# Fitting an antibody Fv to a Pseudomonas DUF4102 domain

This site asks a binder to hold a surface with little exposed hydrophobic bulk. Arginine, lysine and glutamate sit beside glycine-rich strands and loops, where much of what is on offer is backbone. Burying such polar groups costs them their water, so the binder must supply suitable partners in return.

The target is a DUF4102 domain-containing protein from Pseudomonas: MRVGCVCSLTTKTVEKIIRAGLAGMTNDGDGLYLKVGRSGGASWIFRYKIAGKSRDMGLGGSPEVSLAKAREKAAEARSRSAHQS

The starting Fv is: VH: QVQLVESGPEMRKPGESLKISCKTSGYSFTSYWIAWVRQLPGKGLQWMGIIFPGDSETRYHPSVQGHVTMSTDSSLTTAYLQWSSLKASDTGIYYCARPLRKYRPRSPLGSWGQGTLVTVSS VL: DIQLTQSPDSLAVSLGERATINCKSSQSLYDDDDGKNYLAWYQHKSGQPPKLLFFWAPTRASGVSDRFSGSGSGTDFTLTIDNLQAEDVALYYCQHTFDEVPNFGQGTKLEIK

Predicted structure:
Amino acid sequence: MRVGCVCSLTTKTVEKIIRAGLAGMTNDGDGLYLKVGRSGGASWIFRYKIAGKSRDMGLGGSPEVSLAKAREKAAEARSRSAHQS
Amino acid sequence: QVQLVESGPEMRKPGESLKISCKTSGYSFTSYWIAWVRQLPGKGLQWMGIIFPGDSETRYHPSVQGHVTMSTDSSLTTAYLQWSSLKASDTGIYYCARPLRKYRPRSPLGSWGQGTLVTVSS
Amino acid sequence: DIQLTQSPDSLAVSLGERATINCKSSQSLYDDDDGKNYLAWYQHKSGQPPKLLFFWAPTRASGVSDRFSGSGSGTDFTLTIDNLQAEDVALYYCQHTFDEVPNFGQGTKLEIK
């Protein structure tokens, strides 16, 4: 059993999630999520905490922003947050 | 350049079968849904459903569920709409269309075929 | 089950004047997840396929004249055609893409007065 798998999305699963068009968020790991809105629009989200409260940063639409690019953007956002703390 | 070219006009009697086609070119056939939209006499545009070419996943408008079948042939980059038993009320113009966005089942329709006139009368 | 009602069903407008077409939705088309209204407009000229004019309410599709504009939010949307030209004679449709059955409005016929 693998617990705490980060980077769980693949290009195939991203395609399937977008095609399903069901509202929800899917965790890739390390604060990166694929979000599908109630209307079926898909976007990348970086989730982080400030003062114990969760905040979401938009990283662009999917699939226009690729999974690989979304991971790069999340890593940059994560690094900048850590350096400023 | 994205193109959708539909098969020519068809005349049939009630109860006959029919299969019309939509030949696509200029884009990745397996990355986009194909929608079918019809216009019946004296009526506006009606969304009939969508098909995803790679695995043939389909979603039909309830009013045509069980009456029409959508299919594709990836080797010919062609979508099909077919009836096993036509009704006079099927008379109309049938359009295929491609959504603007990859993968999304609900997207504005950016590219359209020229339409196929289907006439069903005794 | 989202219904779109257009008004008027038909209108006649003089060349060079402004045409206004309304679309009312039975439910809000606003998605607060991305801040967009999932409403599109199409032009359907006789003998041609439909042509996409706008999506997300005011977002212009490629190749659409600046004389056209889309506006509105929630349940009420408007297509406006300024400086009406003879080539604008057509049927106009709104469509939602908010849920699993992306229905069209009933259409509005635009004629030259």

Nothing here is measured at the bench; all structures and outcomes are computed predictions. Numbering runs sequentially along each chain, not by an antibody scheme. Each trial is compared with the parent, the best design up to that point.

## 1. Heavy D55N

Heavy D55, in CDR-H2, forms a salt bridge with R19 on a target helix. With D55N, the Fv is probably a much worse binder, and the model cannot place it confidently. Asparagine keeps the shape but drops the charge, which suggests that this parent relies on the ion pair.

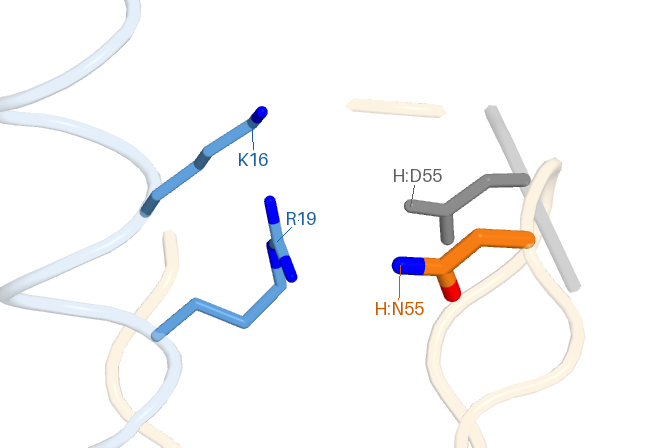
Heavy D55N beside target K16 and R19, with the old side chain gray, the new one orange and target residues blue. Dashes in these pictures mark polar contacts in a single prediction; only those that persist from model to model count as bonds in the text.

## 2. Heavy P105Y

Heavy P105, in CDR-H3, rests against target R19. The predicted verdict on P105Y is that it stabilizes binding, and it joins the parent.

The tyrosine only grazes target R19 and A20. Heavy R106 gains contact with target S39, while heavy R59 loses its backbone hydrogen bond to target R19 and heavy R104 lets go of target G41 and A42. Removing proline may let the loop settle differently, but the contacts do not explain the gain.

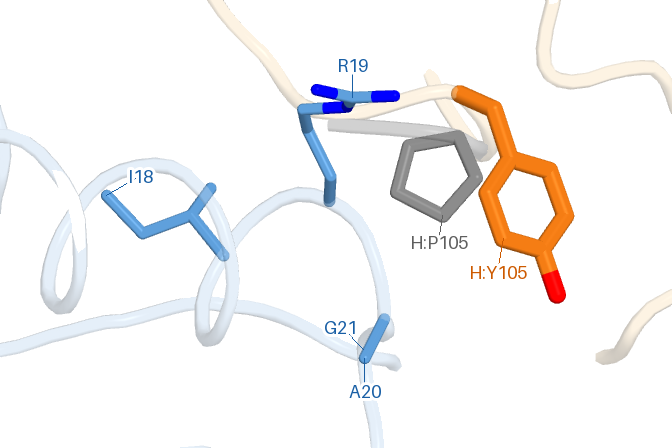
Heavy P105Y near target I18, R19, A20 and G21.

## 3. Light F98Y

Light F98, in CDR-L3, lies against target loop residues R38 and S39. The predicted interaction is essentially undisturbed by F98Y, so the parent stands. Tyrosine keeps the S39 contact but not the R38 one, and its hydroxyl apparently adds nothing useful.

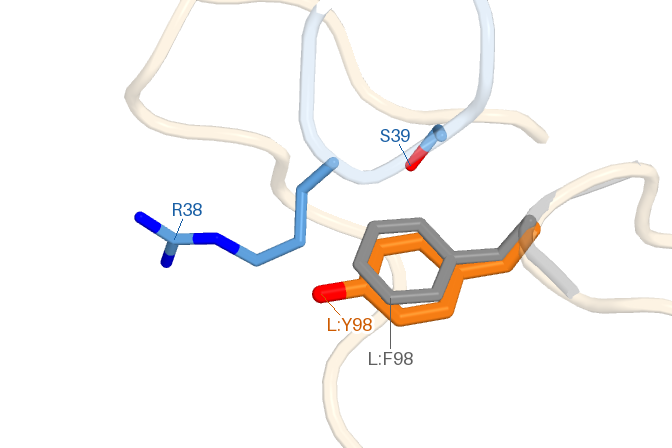
Light F98Y beside target R38 and S39.

## 4. Light D32E

Light D32, in CDR-L1, makes a salt bridge with target R38. If D32E is engineered in, the target is expected to find the Fv a largely unchanged partner, and the parent stays. The longer glutamate has no lasting target contact. The bridge may be dispensable because neighbouring light D31 also pairs with R38 in this parent.

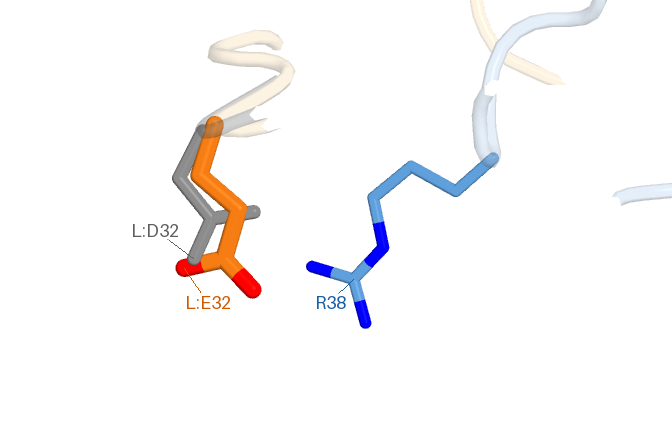
Light D32E near target R38.

## 5. Heavy Y103R, heavy R106Q and light D31H

Heavy Y103, in CDR-H3, lies against target E15, I18, R19 and P63. Heavy R106 hydrogen-bonds to the backbone of target G21 and touches S39. Light D31 pairs with target R38 and hydrogen-bonds to S39.

With Y103R, R106Q and D31H, the Fv is predicted to grip far worse, and no reliable pose emerges. Putting a cation in place of a ring beside target R19 is a plausible cause, but the three mutations cannot be separated.

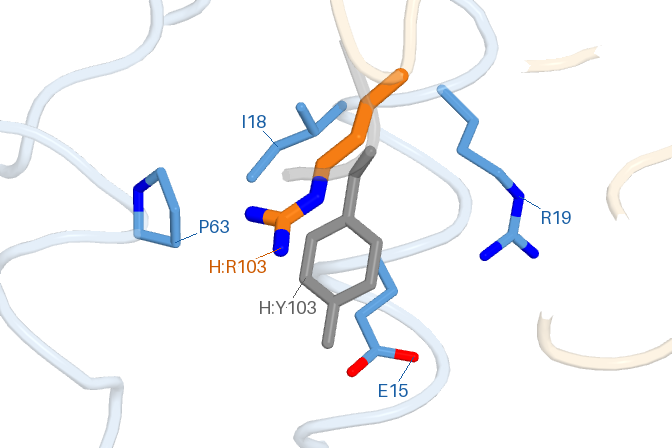
Heavy Y103R among target E15, I18, R19 and P63.

## 6. Heavy Y105I

Heavy Y105 just brushes target R19 and A20. Y105I yields what is probably a much worse binder, and is dropped.

Isoleucine grazes only R19. Heavy R104 regains target G41, while heavy D55 loses a salt bridge with target K16. Like proline, β-branched isoleucine restricts the backbone, so this position may act through loop shape more than direct contact.

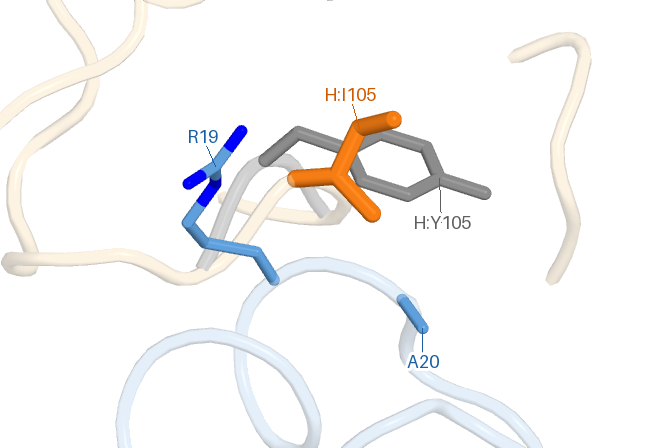
Heavy Y105I near target R19 and A20.

## 7. Heavy G110D

Heavy G110, late in CDR-H3, has no persistent contact with the target. G110D is computed to be neutral for binding and is not kept. Aspartate makes no steady contact either, so its charge is probably too remote to matter.

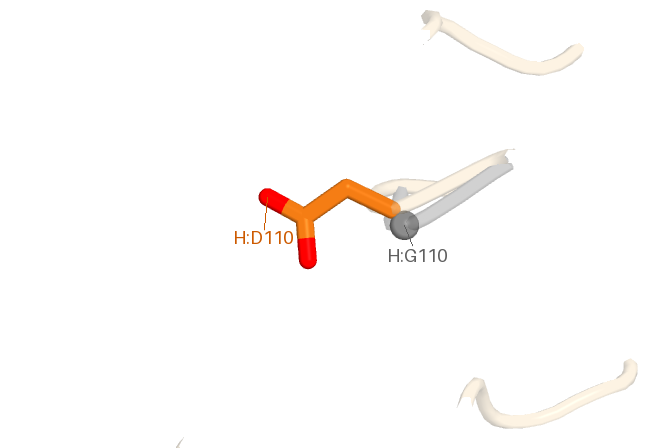
Heavy G110D, with no target residue close enough to draw.

## 8. Heavy F52V, R59H and Y103F

In CDR-H2, heavy F52 leans on target R19, and heavy R59 skims R19 and A20. Heavy Y103 covers target E15, I18, R19 and P63. Due to F52V, R59H and Y103F together, the predicted interaction is severely undermined.

The model finds no dependable pose. Valine removes an aromatic surface suited to an arginine, histidine shortens the reach at 59, and phenylalanine lacks the hydroxyl. Any of these could contribute.

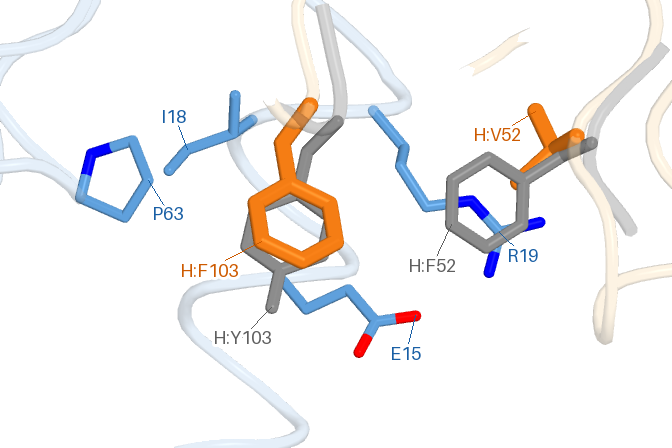
Heavy Y103F and F52V with target E15, I18, R19 and P63, the variant overlaid on the parent's pose.

## 9. Light D31T

Light D31 forms a salt bridge with target R38, touches S39 and hydrogen-bonds to its side chain and backbone. With D31T engineered in, the target is predicted to find the Fv a tighter partner, and the mutation is carried forward.

Threonine simply rests against R38, while light F98 trades its packing on target S39 for a hydrogen bond from its own backbone. Positions 31 to 34 of the parent's light chain are all aspartate, so removing one charge may ease repulsion and the cost of shedding water.

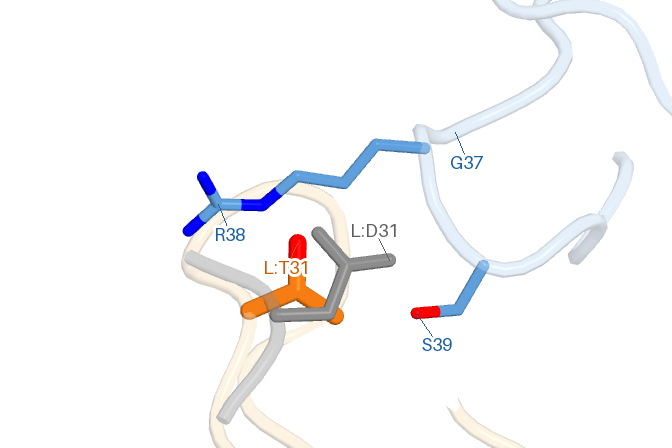
Light D31T beside target G37, R38 and S39.

## 10. Heavy D55N, heavy R101Y and light Y38T

Heavy D55 pairs with target R19, heavy R101 in CDR-H3 pairs with target E64, and light Y38 in CDR-L1 sits against target S39. With D55N, R101Y and Y38T, the Fv is predicted to grip better, and all three enter the parent.

Both salt bridges go: heavy N55 grazes R19 and heavy Y101 has no stable contact. Light T38 still meets S39. Heavy Y103 gains a hydrogen bond to target E15, and heavy R104 now bonds to the side chain and backbone of S39. Packing is lost between heavy Y103 and target R19, heavy R106 and target S39, and light D33 and target K35.

The smaller threonine may make room for R104, though no mutation can be credited alone. Set against trial 1, this shows that the effect of D55N depends on its surroundings.

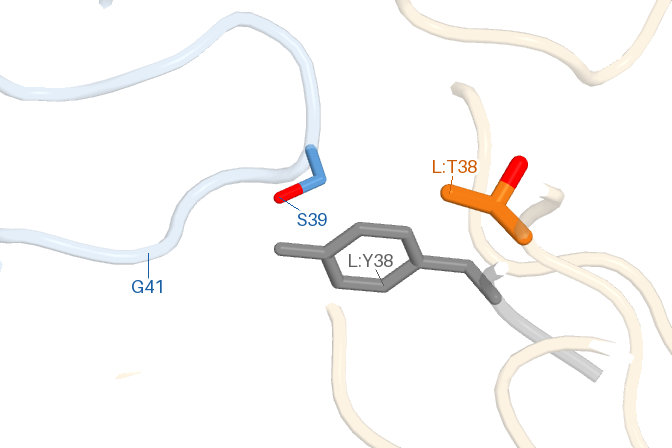
Light Y38T near target S39 and G41.

## 11. Heavy N55D, heavy E57N and light D34F

Heavy N55 skims target R19, while heavy E57 in CDR-H2 forms a salt bridge with it. Light D34 touches target G37 and hydrogen-bonds to the side chain and backbone of S39. Combining N55D, E57N and D34F probably makes a much worse binder, so the parent is retained.

Heavy D55 recovers its bridge, but N57 hardly reaches R19, and light F34 lies on target G41. Heavy R104 loses its bonds to S39 and heavy K102 leaves target P63. Heavy Y103 regains R19, heavy R106 regains S39, and light T31 bonds to S39. These gains apparently cannot offset the disrupted S39 network, the moved charge, or both.

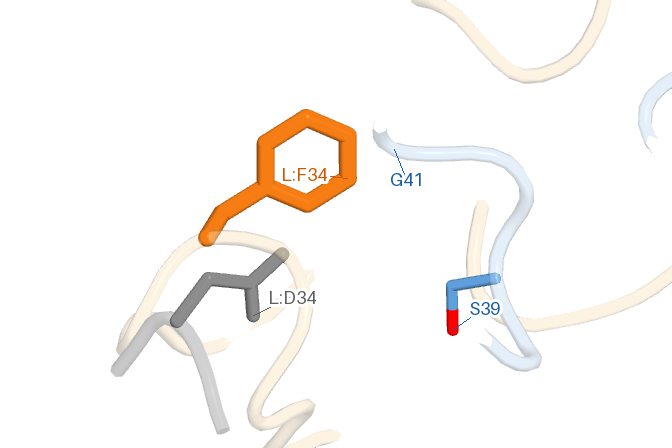
Light D34F near target S39 and G41, the parent overlaid on the variant's pose.

## 12. Heavy K102S, Y105P and R106Y

In CDR-H3, heavy K102 rests on target P63, Y105 brushes target R19 to G21, and R106 hydrogen-bonds to the backbone of target G21 and R38. The computed verdict on K102S, Y105P and R106Y is strongly destabilizing for binding.

No trustworthy pose is found. The set reverses the gain of trial 2, shortens the side chain facing P63 and removes a guanidinium well suited to backbone carbonyls, so several causes are plausible.

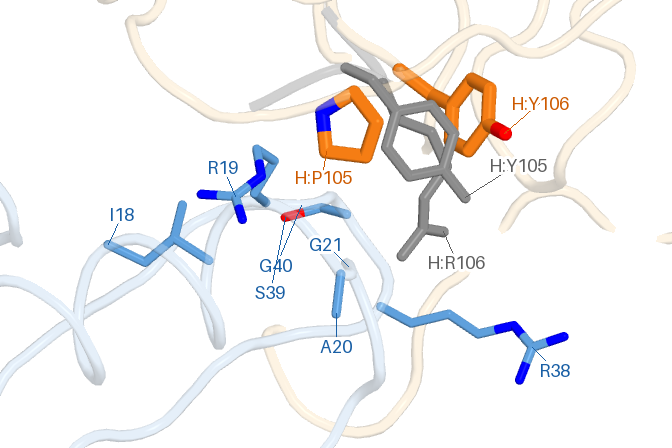
Heavy Y105P and R106Y near target I18 to G21 and R38 to G40.

## 13. Heavy F52G, heavy Y103R and light D33N

Heavy F52 leans on target R19. Heavy Y103 bonds to target E15 and packs against E15, I18 and P63. Light D33 lies along target G37 and R38, with backbone-mediated hydrogen bonds to K35 and R38.

Due to F52G, Y103R and D33N, the modelled interaction is badly undermined, leaving the pose uncertain. Losing two aromatic rings from the target helix seems the likelier cause, although D33N is not tested alone.

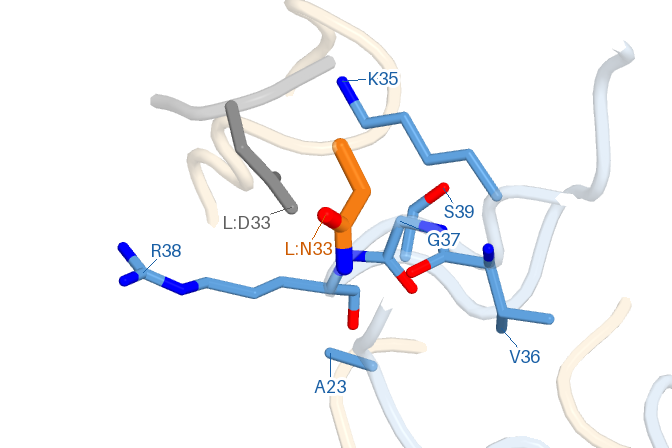
Light D33N beside target K35, G37, R38 and S39, the variant overlaid on the parent's pose.

## 14. Heavy Y103N, R104N and R106H

Heavy Y103 engages target E15, I18 and P63. Heavy R104 bonds to target S39 and lies across G40 and G41, while heavy R106 bonds to the backbone of target G21 and R38. If Y103N, R104N and R106H are engineered in, the target is expected to find a far looser partner.

The model does not settle on a pose. All three replacements are shorter, and probably cannot span the distance from CDR-H3 to both the target's helix and its glycine-rich turn.

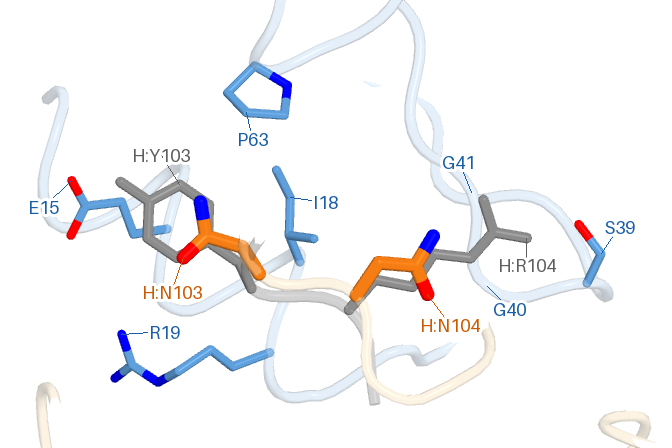
Heavy Y103N and R104N with target E15, I18, R19, S39, G40, G41 and P63, the variant overlaid on the parent's pose.

## 15. Light F98Y

In this parent, light F98 only just reaches target R38. With F98Y, the predicted grip is about the same, and the parent stays. Tyrosine is equally marginal, which suggests a peripheral position. Heavy R59 loses its hydrogen bond to the backbone of target A20 at no evident cost.

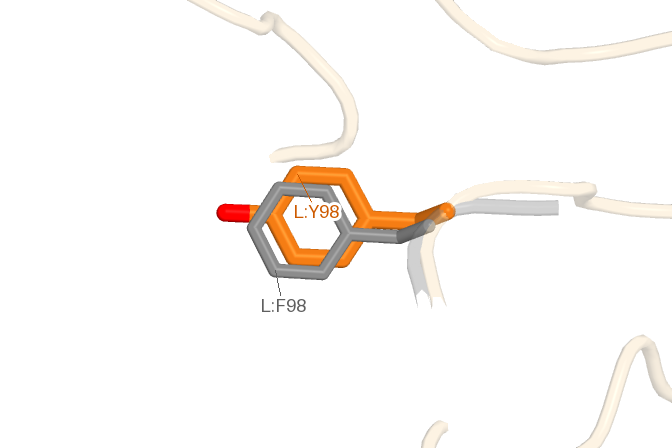
Light F98Y, with no target residue close enough to draw.

## 16. Heavy G110D

Heavy G110 still makes no lasting target contact. G110D is probably a neutral change for predicted binding, and is left out. As in trial 7, the aspartate finds no partner on the target.

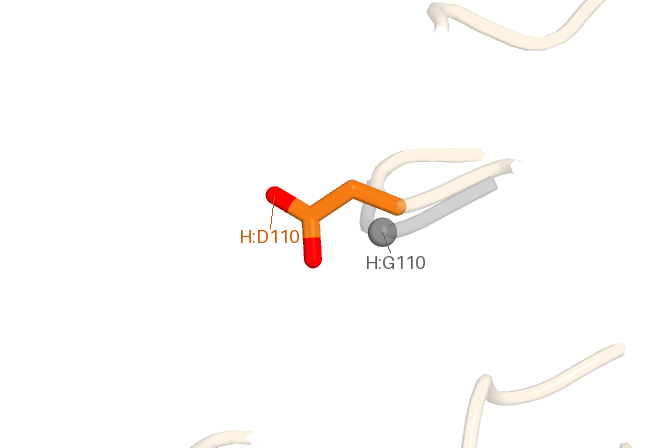
Heavy G110D, with no target residue near enough to show.

## The resulting design

The best design comes from trial 10 and carries heavy D55N, R101Y and P105Y with light D31T and Y38T. It is predicted to bind far better than the start, with a confidently modelled interface.

Its sequence is: VH: QVQLVESGPEMRKPGESLKISCKTSGYSFTSYWIAWVRQLPGKGLQWMGIIFPGNSETRYHPSVQGHVTMSTDSSLTTAYLQWSSLKASDTGIYYCARPLYKYRYRSPLGSWGQGTLVTVSS VL: DIQLTQSPDSLAVSLGERATINCKSSQSLYTDDDGKNTLAWYQHKSGQPPKLLFFWAPTRASGVSDRFSGSGSGTDFTLTIDNLQAEDVALYYCQHTFDEVPNFGQGTKLEIK

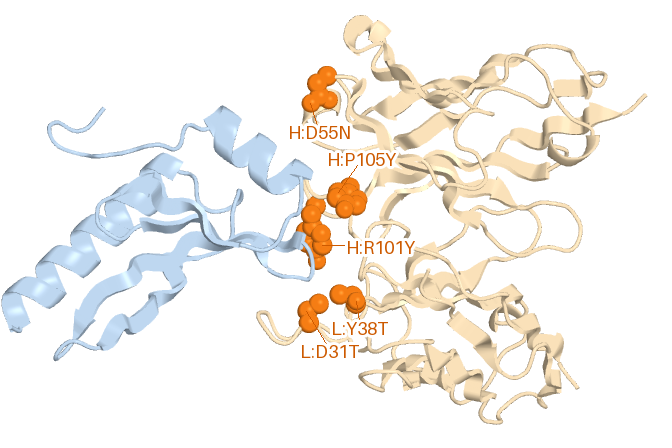
The whole final complex, target pale blue and binder pale orange, with side chains that differ from the start as orange spheres.

## What this target wants

At the target helix, the predictions favor surrounding R19 with aromatic rings, heavy W33 and F52, and an acid, heavy E57. They favor tyrosine at heavy 103, where the ring meets target I18 and P63 and the hydroxyl can reach E15. At heavy 105, tyrosine outperforms proline and isoleucine despite little contact.

Along target G37 to G41, they favor hydrogen bonding to the backbone and to S39. Long arginines at heavy 104 and 106 and short aspartates at light 33 and 34 provide it, with threonines at light 31 and 38 packing alongside. Every variant that changes heavy 52, 103, 104 or 106, or light 33 or 34, fares far worse, though always with other mutations present, so their individual importance is inferred.

The predictions argue against shrinking the aromatics, shortening the CDR-H3 arginines or removing the charge at heavy 55 on its own from the starting design. They do not reward salt bridges as such, since the best design gives up several. The changes tried at light 32, light 98 and heavy 110 make little predicted difference.